# Tuning a minibinder against an HDOD protein, substitution by substitution

The target is an HD-like signal output (HDOD) protein from Niveibacterium, and the sequence used here may be a single domain of it. The binding site is built mostly from helices. It offers a broad surface of aromatic and aliphatic side chains, with several charged residues alongside.

Target sequence: MHLAQELVAYVDRLATLPDVYLKVRSALDDPDVSIAEVADVIATDPSLTAALLRLANSAFYGYARKIESIQRAVSLIGLEQVHDLVLATSVTAMFSGIRPQRMDMARFWRDSVRRGMLAREVARTLRGVSPERLFVSGLLADAGHLVMYVAVPDLMALVLDTPPGDGDTLPDVERRIIGCDFAEVGAALTAKWQLPVTFGVLIGAQLQPETAGDNAPAAALLNLVSAVATQAGDGSDYEYPLHHRSEALAGITRDEVEAVLPSVEAQMEMMMAVLANA

The starting design is a 64-residue minibinder with two helices, the second rich in methionine and phenylalanine.

Starting sequence: SSMSFFDMMMAQFQPFMEEALEELKKASKDDKDSKDAKEALEEIMYFALFMMIMMMIFREFFNS

This is the structural model for those sequences.
């Protein structure tokens, strides 16, 4: 039997931002920092060096001459943009190449985006819930499953090979076999990332929204949205456990949430088209 | 002028996008190779969207 915090600690790649990013951030906190000092930190990481030089030589910047020096690339791009690039590269590295044997990563990324966007758009129609908070919580609501697939792949395979019995849900099987469910693991992950405590509360309570105290309406909205978004996903046998109190706690019906879904799907298609033509 | 956050993310994923697009160009018909190339493109594109949002999360909340 495992505690959620144990699983999160086991997956070093997802648990904290890489040391090189923290060094860049620390250097930039120094008001006297030089471009050379920032360039030196980047030079210790071949992936960051390659990303920086690729960016400096992109069509956006590279009309006149090929940039071959890290220091010149930092000077050309600017320190704030270099910070953002280092963050982007570091976060990408945390998730890059994660392809657990039993996990459909294409569906995972797609369903995470759909859930986040749906949570945001529905929250915009309600009072007392933050659309931005729901966007983040919706995006991350299933991240505990990612941790489980990586940290305990054999136990997660057993969970997937154990059909839920009458009255069981996937989280019930997870608790029985692993010792925790994906909501508990997701909350632990947000805590390890040092995100505001509210995200851990919402994600941790998504299966039992009434346990979220003052956040119960937002947790219930997350539960309801997740059930709708999961139902909309292609080829999934998993049925997200809609809590019987979620409509009452959130102040919105399942049908009203479903009515928003076509707008979200259209937005996702537009974003996909922009990315394809870039 | 400065590069937008979106442009930064696009530059990060451009090599993956180019690889997926190359596979799509190889696929000329509705066969297994064409379907596999479409699925690969969709995975990369949704991964990019997820990562863009993750960057926004870490930028907004971790550093403040």
């Amino acid at each position: 039997m495992h505690l959620a915090q144990e699983l999160v600690a086991y997956v070093d790649r997802l648990a904290t931002l890489p040391d090189v990013y923290l060094k860049v951030r620390s250097a930039l906190d120094d008001p006297d920092v030089s471009i050379a000092e920032v360039a030196d930190v980047i030079a210790t990481d071949p992936s960051l060096t390659a990303a920086l030089l690729r960016l400096a030589n992109s069509a956006f910047y590279g009309y006149a001459r090929k940039i071959e020096s890290i220091q010149r690339a930092v000077s050309l791009i600017g320190l704030e943009q270099v910070h953002d690039l280092v963050l982007a590269t570091s976060v990408t590295a945390m998730f890059s190449g994660i392809r657990p044997q039993r996990m459909d990563m294409a569906r995972f990324w797609r369903d995470s985006v759909r859930r986040g966007m749906l949570a945001r758009e529905v929250a915009r129609t309600l009072r007392g819930v933050s659309p931005e908070r729901l966007f983040v919580s919706g995006l991350l609501a299933d991240a505990g499953h990612l941790v489980m697939y990586v940290a305990v792949p054999d136990l997660m395979a057993l969970v997937l090979d154990t059909p839920p019995g009458d009255g069981d849900t996937l989280p019930d099987v997870e608790r029985r076999i692993i010792g925790c469910d994906f909501a508990e693991v997701g909350a632990a992950l947000t805590a390890k990332w040092q995100l505001p405590v509210t995200f851990g509360v919402l994600i941790g309570a998504q299966l039992q929204p009434e346990t979220a105290g003052d956040n119960a309406p937002a947790a219930a909205l997350l539960n309801l949205v997740s059930a709708v978004a999961t139902q909309a996903g292609d080829g999934s046998d998993y049925e997200y456990p809609l809590h019987h109190r979620s409509e009452a706690l959130a102040g919105i019906t399942r049908d009203e949430v479903e009515a928003v879904l076509p707008s979200v799907e259209a937005q996702m298609e537009m974003m996909m088209a922009v990315l394809a033509n870039a | 002028s400065s590069m937008s956050f979106f442009d930064m993310m696009m530059a990060q994923f451009q090599p993956f996008m180019e690889e997926a697009l190359e596979e799509l160009k190889k696929a000329s018909k509705d066969d297994k190779d064409s379907k596999d190339a479409k699925e690969a493109l969709e995975e990369i594109m949704y991964f990019a969207l997820f990562m863009m949002i993750m960057m926004m999360i870490f930028r907004e909340f971790f550093n403040s």

All the structures and changes in binding described here are predicted by computation, and none has been measured. Each trial makes one or more substitutions in the parent, meaning the best design so far, and is judged against it. Substitutions are always in the binder, and target residues are identified as such.

## Trial 1: Y46M

Y46, on the binder's second helix, rests against target residues W109, R110, V113, M268 and M272. With methionine in its place, the design is predicted to bind more weakly, and the parent stays.

The variant cannot be placed reliably on the target, so its contacts are unknown. A flexible, narrow methionine probably fills this space less well than a broad aromatic ring.

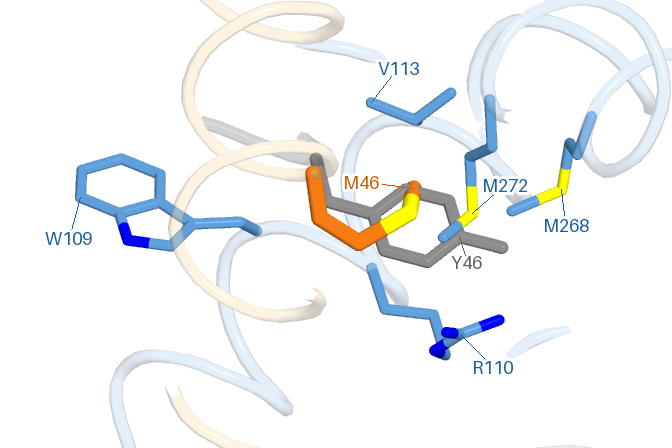
Y46M, with the old side chain in gray, the new one in orange, and target residues W109, R110, V113, M268 and M272 in blue. Dashes in these pictures mark polar contacts in a single prediction; the discussion ignores those that don't recur across predictions.

## Trial 2: S28K

S28 sits in a binder loop and has no lasting contact with the target. Predicted affinity rises with lysine here, making this variant the new parent.

K28 does not engage the target either. Elsewhere, binder M3 loses contact with target F60 and Y61, and binder E42 with target M272. These contacts do not explain the gain.

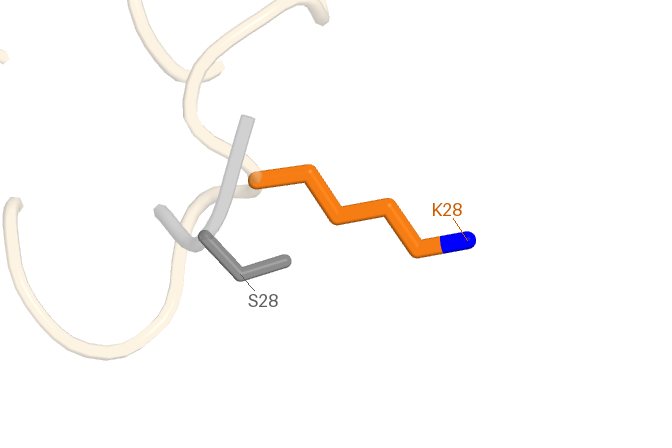
S28K, with the old binder overlaid on the new pose and no target residue near enough to draw.

## Trial 3: F6M/E43K/F50I

In the parent, F6 touches target V274, while E43 forms a salt bridge with target R99 and lies against target A106. F50 nestles among target F95, W109, S112 and L139. The triple variant is expected to be a much weaker binder and is dropped.

No dependable arrangement of the complex emerges. Lysine at 43 may repel the arginine, and isoleucine at 50 may leave a gap between aromatic neighbours, but the three effects cannot be separated.

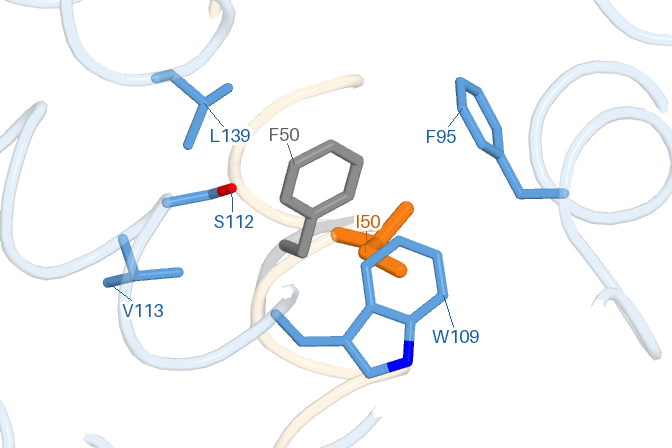
F50I, overlaid on the parent's pose, with target F95, W109, S112, V113 and L139.

## Trial 4: F47L/L49M/R59K

All three positions lie on the second helix. F47 contacts target T92, F95 and W109, and L49 contacts target V113, M271 and L275. R59 pairs with target D84 and leans on target L87. Together, the substitutions are predicted to improve binding, and all are carried forward.

L47 still reaches target F95 and W109, and K59 preserves the salt bridge. M49 keeps the leucine's partners and adds target M272. Its longer reach may help, though any of the three changes could be responsible.

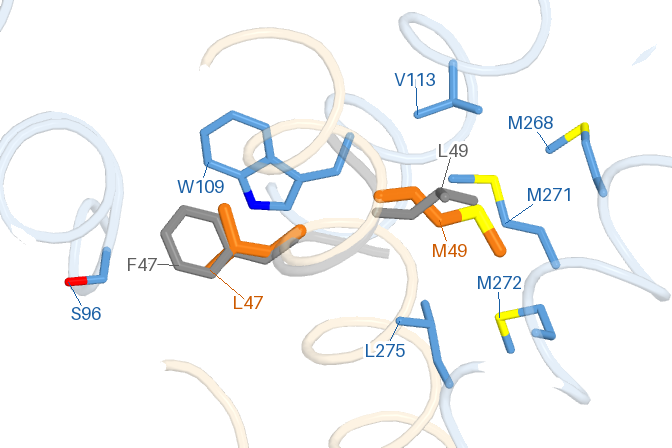
L49M and F47L among target residues including W109, V113, M271, M272 and L275.

## Trial 5: Y46L/M49R

Y46 lies against target W109, R110, M268 and M272, and nearby M49 against target V113, M271, M272 and L275. Predicted affinity falls sharply when both are replaced, so the parent is kept.

The variant's position on the target is uncertain. Arginine would bring a charge into an oily patch, a likely penalty on top of losing the tyrosine ring.

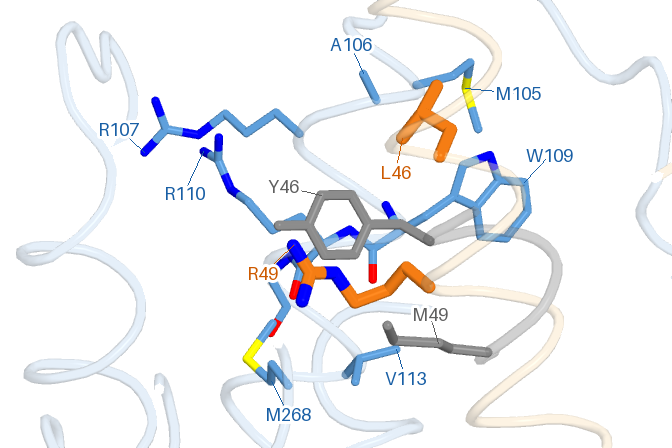
M49R and Y46L, overlaid on the parent's pose, with target residues including W109, R110, V113 and M268.

## Trial 6: Q12F/F58R

Q12, on the first helix, touches target A88. F58, on the second, is surrounded by target L17, V91, M94, W193 and L195. This variant is predicted to bind far more weakly and is set aside.

There is no trustworthy model of its contacts. Burying arginine in the hydrophobic pocket around F58 is a plausible cause, although the bulkier residue at 12 may contribute.

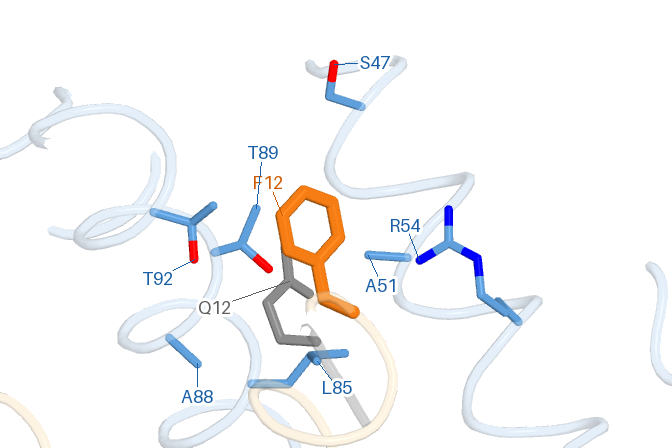
Q12F, overlaid on the parent's pose, with target residues including R54, L85, A88, T89 and T92.

## Trial 7: D7P/F58L

D7 only grazes target F60, while F58 fills the pocket lined by target L17, V91, M94, W193 and L195. The pair is predicted to impair binding and is not kept.

P7 settles against target F60, but L58 makes just glancing contact with target L87 and V91. Leucine seems too small for the pocket, and proline may also strain the first helix.

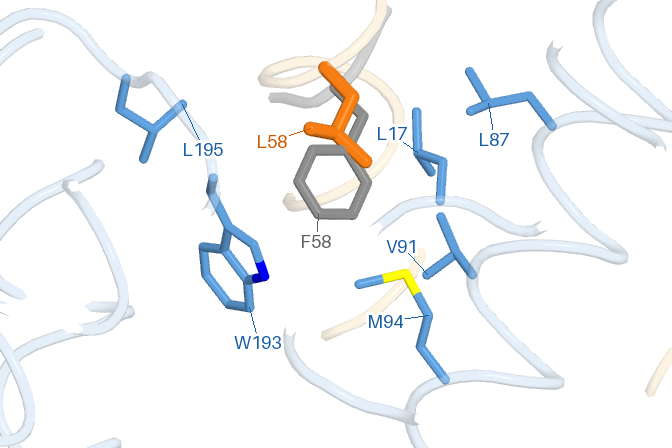
F58L with target L17, L87, V91, M94, W193 and L195.

## Trial 8: A11S

A11, on the first helix, lightly brushes target L55. The serine variant is expected to be a weaker binder, so alanine stays.

S11 makes faint contact with target L55 and L85. A hydroxyl beside two leucines probably gives up some water without gaining a hydrogen bond in return.

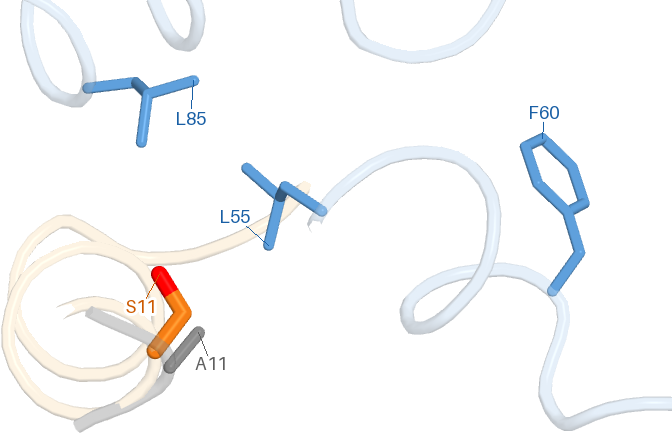
A11S with target L55, F60 and L85.

## Trial 9: M8I/E39K

M8 lies against target L55 and Q81, whereas E39 has no regular partner on the target. The variant is predicted to bind more tightly and becomes the parent.

I8 contacts target Q81, D84 and L85, and K39 just reaches target D104. Isoleucine may fit its patch better, and a positive charge should suit the nearby aspartate. Neither substitution is tested alone.

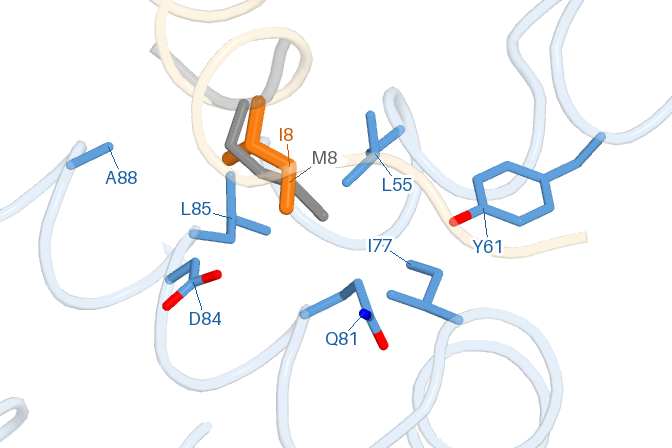
M8I with target residues including L55, Q81, D84 and L85.

## Trial 10: S2E/F50M

S2, near the binder's N-terminus, touches target Q81, and F50 sits among target F95, W109, S112 and L139. Predicted affinity falls steeply with this pair, leaving the parent in place.

The modelling gives no clear binding mode. As in trial 3, removing the F50 ring accompanies a large loss, which suggests that the pocket favors an aromatic residue. Both trials include other substitutions, however.

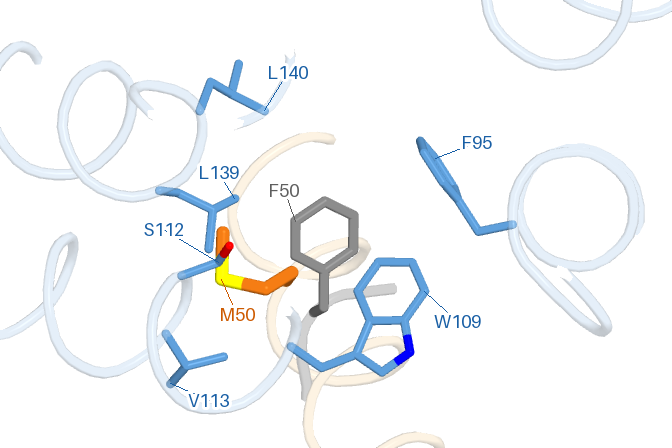
F50M, overlaid on the parent's pose, with target residues including F95, W109, S112 and L139.

## Trial 11: S64Q

S64, the binder's C-terminal residue, makes no consistent contact with the target. Glutamine leaves predicted affinity essentially unchanged, and the parent keeps its serine.

Q64 skims target Q194 and P196, while binder F62 loses contact with target Y21 and binder N63 loses a hydrogen bond to target R25. These peripheral exchanges appear to matter little overall.

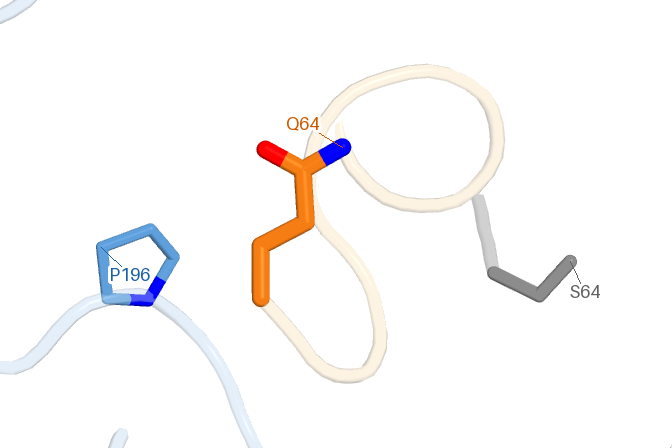
S64Q beside target P196, with the old binder overlaid on the new pose.

## Trial 12: P15E/M17Y

Both residues belong to the first helix, where P15 has no stable target contact and M17 only brushes target L275 and A276. The resulting design is expected to be a stronger binder and takes over as the parent.

E15 forms a salt bridge with target R54, while Y17 finds no steady partner. Binder F13 also gains contact with target L275 and A278. The new charge pair and the removal of a helix-disrupting proline are plausible reasons, though a contribution from Y17 cannot be excluded.

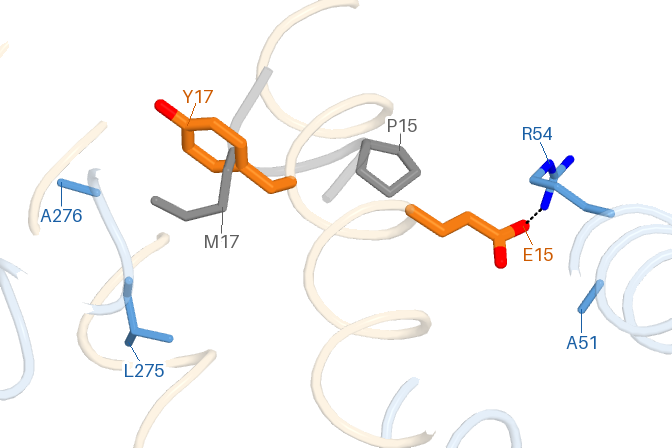
P15E and M17Y with target A51, R54, L275 and A276.

## Trial 13: F5W/F13A/F58V

Three phenylalanines change here. F5 contacts target D84 and L87, F13 contacts target L275 and A278, and F58 occupies its pocket beside target W193. The combination is predicted to bind more weakly and is discarded.

W5 adds target A88, but A13 hardly reaches target L275, and V58 touches only target L87 and V91. As in trial 7, a smaller residue at 58 leaves most of the ring's partners behind, which may account for part of the loss.

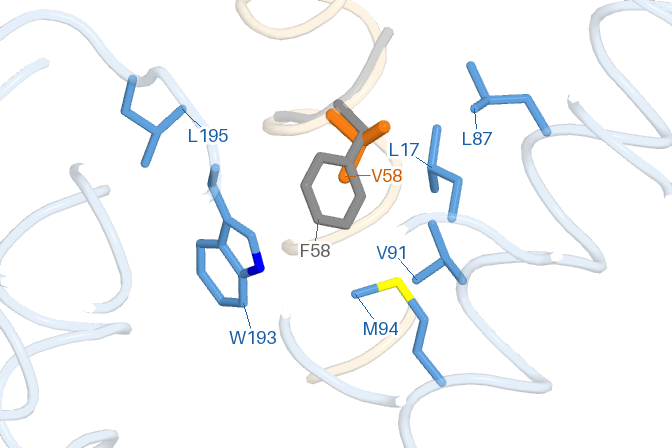
F58V with target L17, L87, V91, M94, W193 and L195.

## Trial 14: M3L/E15D/L47Q

M3 rests on target L55, F60 and Y61, E15 pairs with target R54, and L47 lies against target W109. These substitutions are predicted to impair binding severely, and the parent stands.

The complex is too uncertain for contacts to be read. Aspartate may be too short for the salt bridge, glutamine too polar for its surroundings, or leucine a poorer fit than methionine.

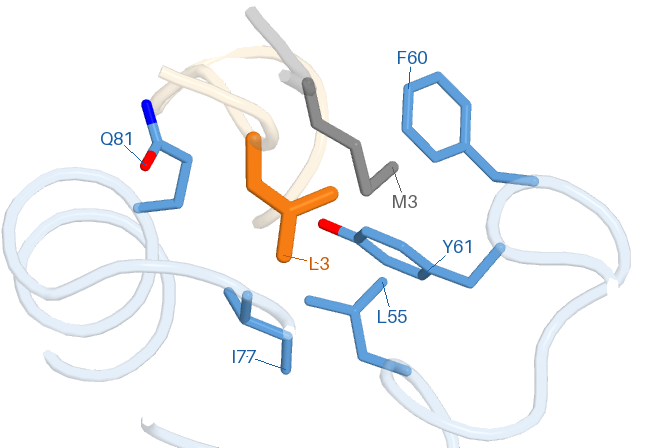
M3L, overlaid on the parent's pose, with target L55, F60, Y61, I77 and Q81.

## Trial 15: M51S/M55Y

These methionines sit one turn apart, with M51 against target V91, T92 and F95, and M55 against target A88 and V91. The variant is expected to be a far weaker binder, so both methionines remain.

S51 retains only target T92. Y55 hydrogen-bonds to target D84 and contacts target L87 and A88, while binder S2, F5 and Q12 lose contacts. Serine probably leaves hydrophobic surface uncovered, and tyrosine may crowd the first helix.

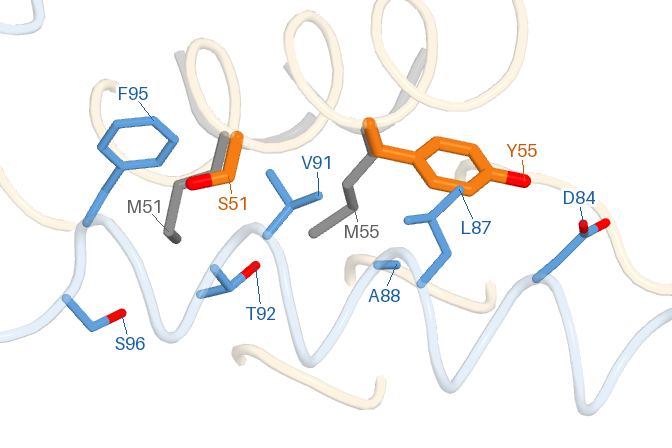
M55Y and M51S with target residues including D84, L87, A88, V91, T92 and F95.

## Trial 16: L47Q/M55F

L47 touches target W109, and M55 touches target A88 and V91. Predicted affinity falls a long way, and neither substitution is adopted.

Q47 stays against target W109 and adds a hydrogen bond to the backbone of target F95. Like tyrosine before it, F55 contacts target D84, L87 and A88 but leaves target V91. Binder S2 and M3 lose some of their partners. A ring at 55 may disturb the binder's N-terminal region, but L47Q also appears in trial 14, so either could be at fault.

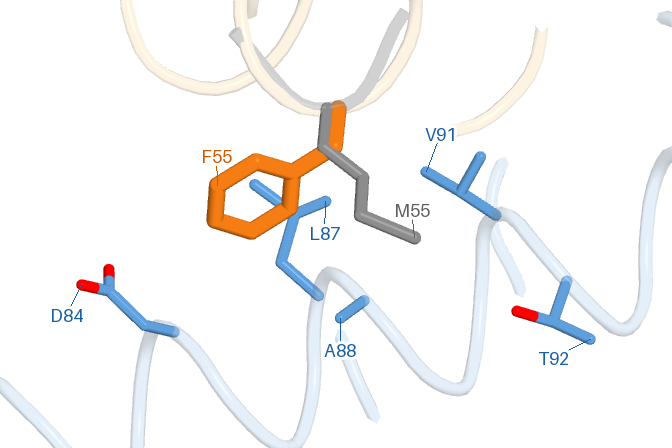
M55F with target D84, L87, A88, V91 and T92.

## Trial 17: K38E

K38, on the second helix, has no persistent contact with the target. With its charge reversed, the design is predicted to bind much more weakly, and lysine is retained.

E38 has no target partner either, yet the binder shifts. Its S2, M10 and Q12 lose contact with target Q81, L275 and A88, respectively. Longer-range electrostatics could be involved, but no direct contact explains the shift.

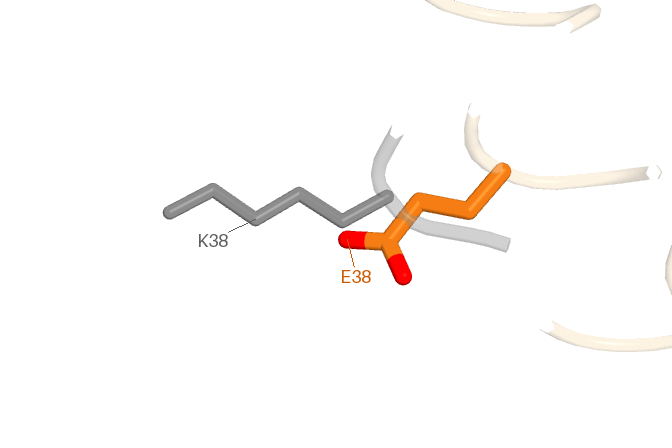
K38E, with the old binder overlaid on the new pose and no target residue near enough to draw.

## The final design

The best design is the one from trial 12. It carries M8I/P15E/M17Y/S28K/E39K/F47L/L49M/R59K, has a confidently modelled interface, and is predicted to bind far more tightly than the starting design.

Final sequence: SSMSFFDIMMAQFQEFYEEALEELKKAKKDDKDSKDAKKALEEIMYLAMFMMIMMMIFKEFFNS

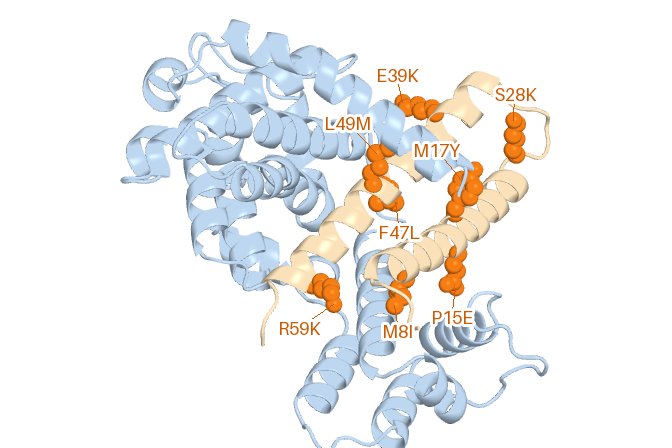
The whole final complex, with the target in pale blue, the binder in pale orange, and side chains that differ from the start as orange spheres.

## What this target wants from a binder

The predictions favor a hydrophobic second helix with aromatic anchors: Y46 beside target W109 and M268, F50 against target F95 and W109, and F58 in the pocket around target M94 and W193. Only Y46 is tested alone, but every variant that replaces one of these rings has lower predicted affinity. Between them, the favored residues are nonpolar and nonaromatic, with leucine at 47 and methionine at 49, 51 and 55. Nearer the N-terminus, M3, I8 and A11 face the target patch around L55 and L85.

Around this core, the favored design matches charges. Binder E15 and E43 pair with target R54 and R99, and binder K39 and K59 with target D104 and D84. Lysine is also preferred over serine at 28 and over glutamate at 38, despite making no steady contact.

The predictions argue against shrinking the aromatic anchors, putting polar or charged side chains at 11, 47, 49, 51 or 58, placing a ring at 55, or reversing the charge at 38 or 43. Most of these warnings come from combined substitutions, so they are firmer as a pattern than at any single position. In these models, a new hydrogen bond does not make up for disrupted packing.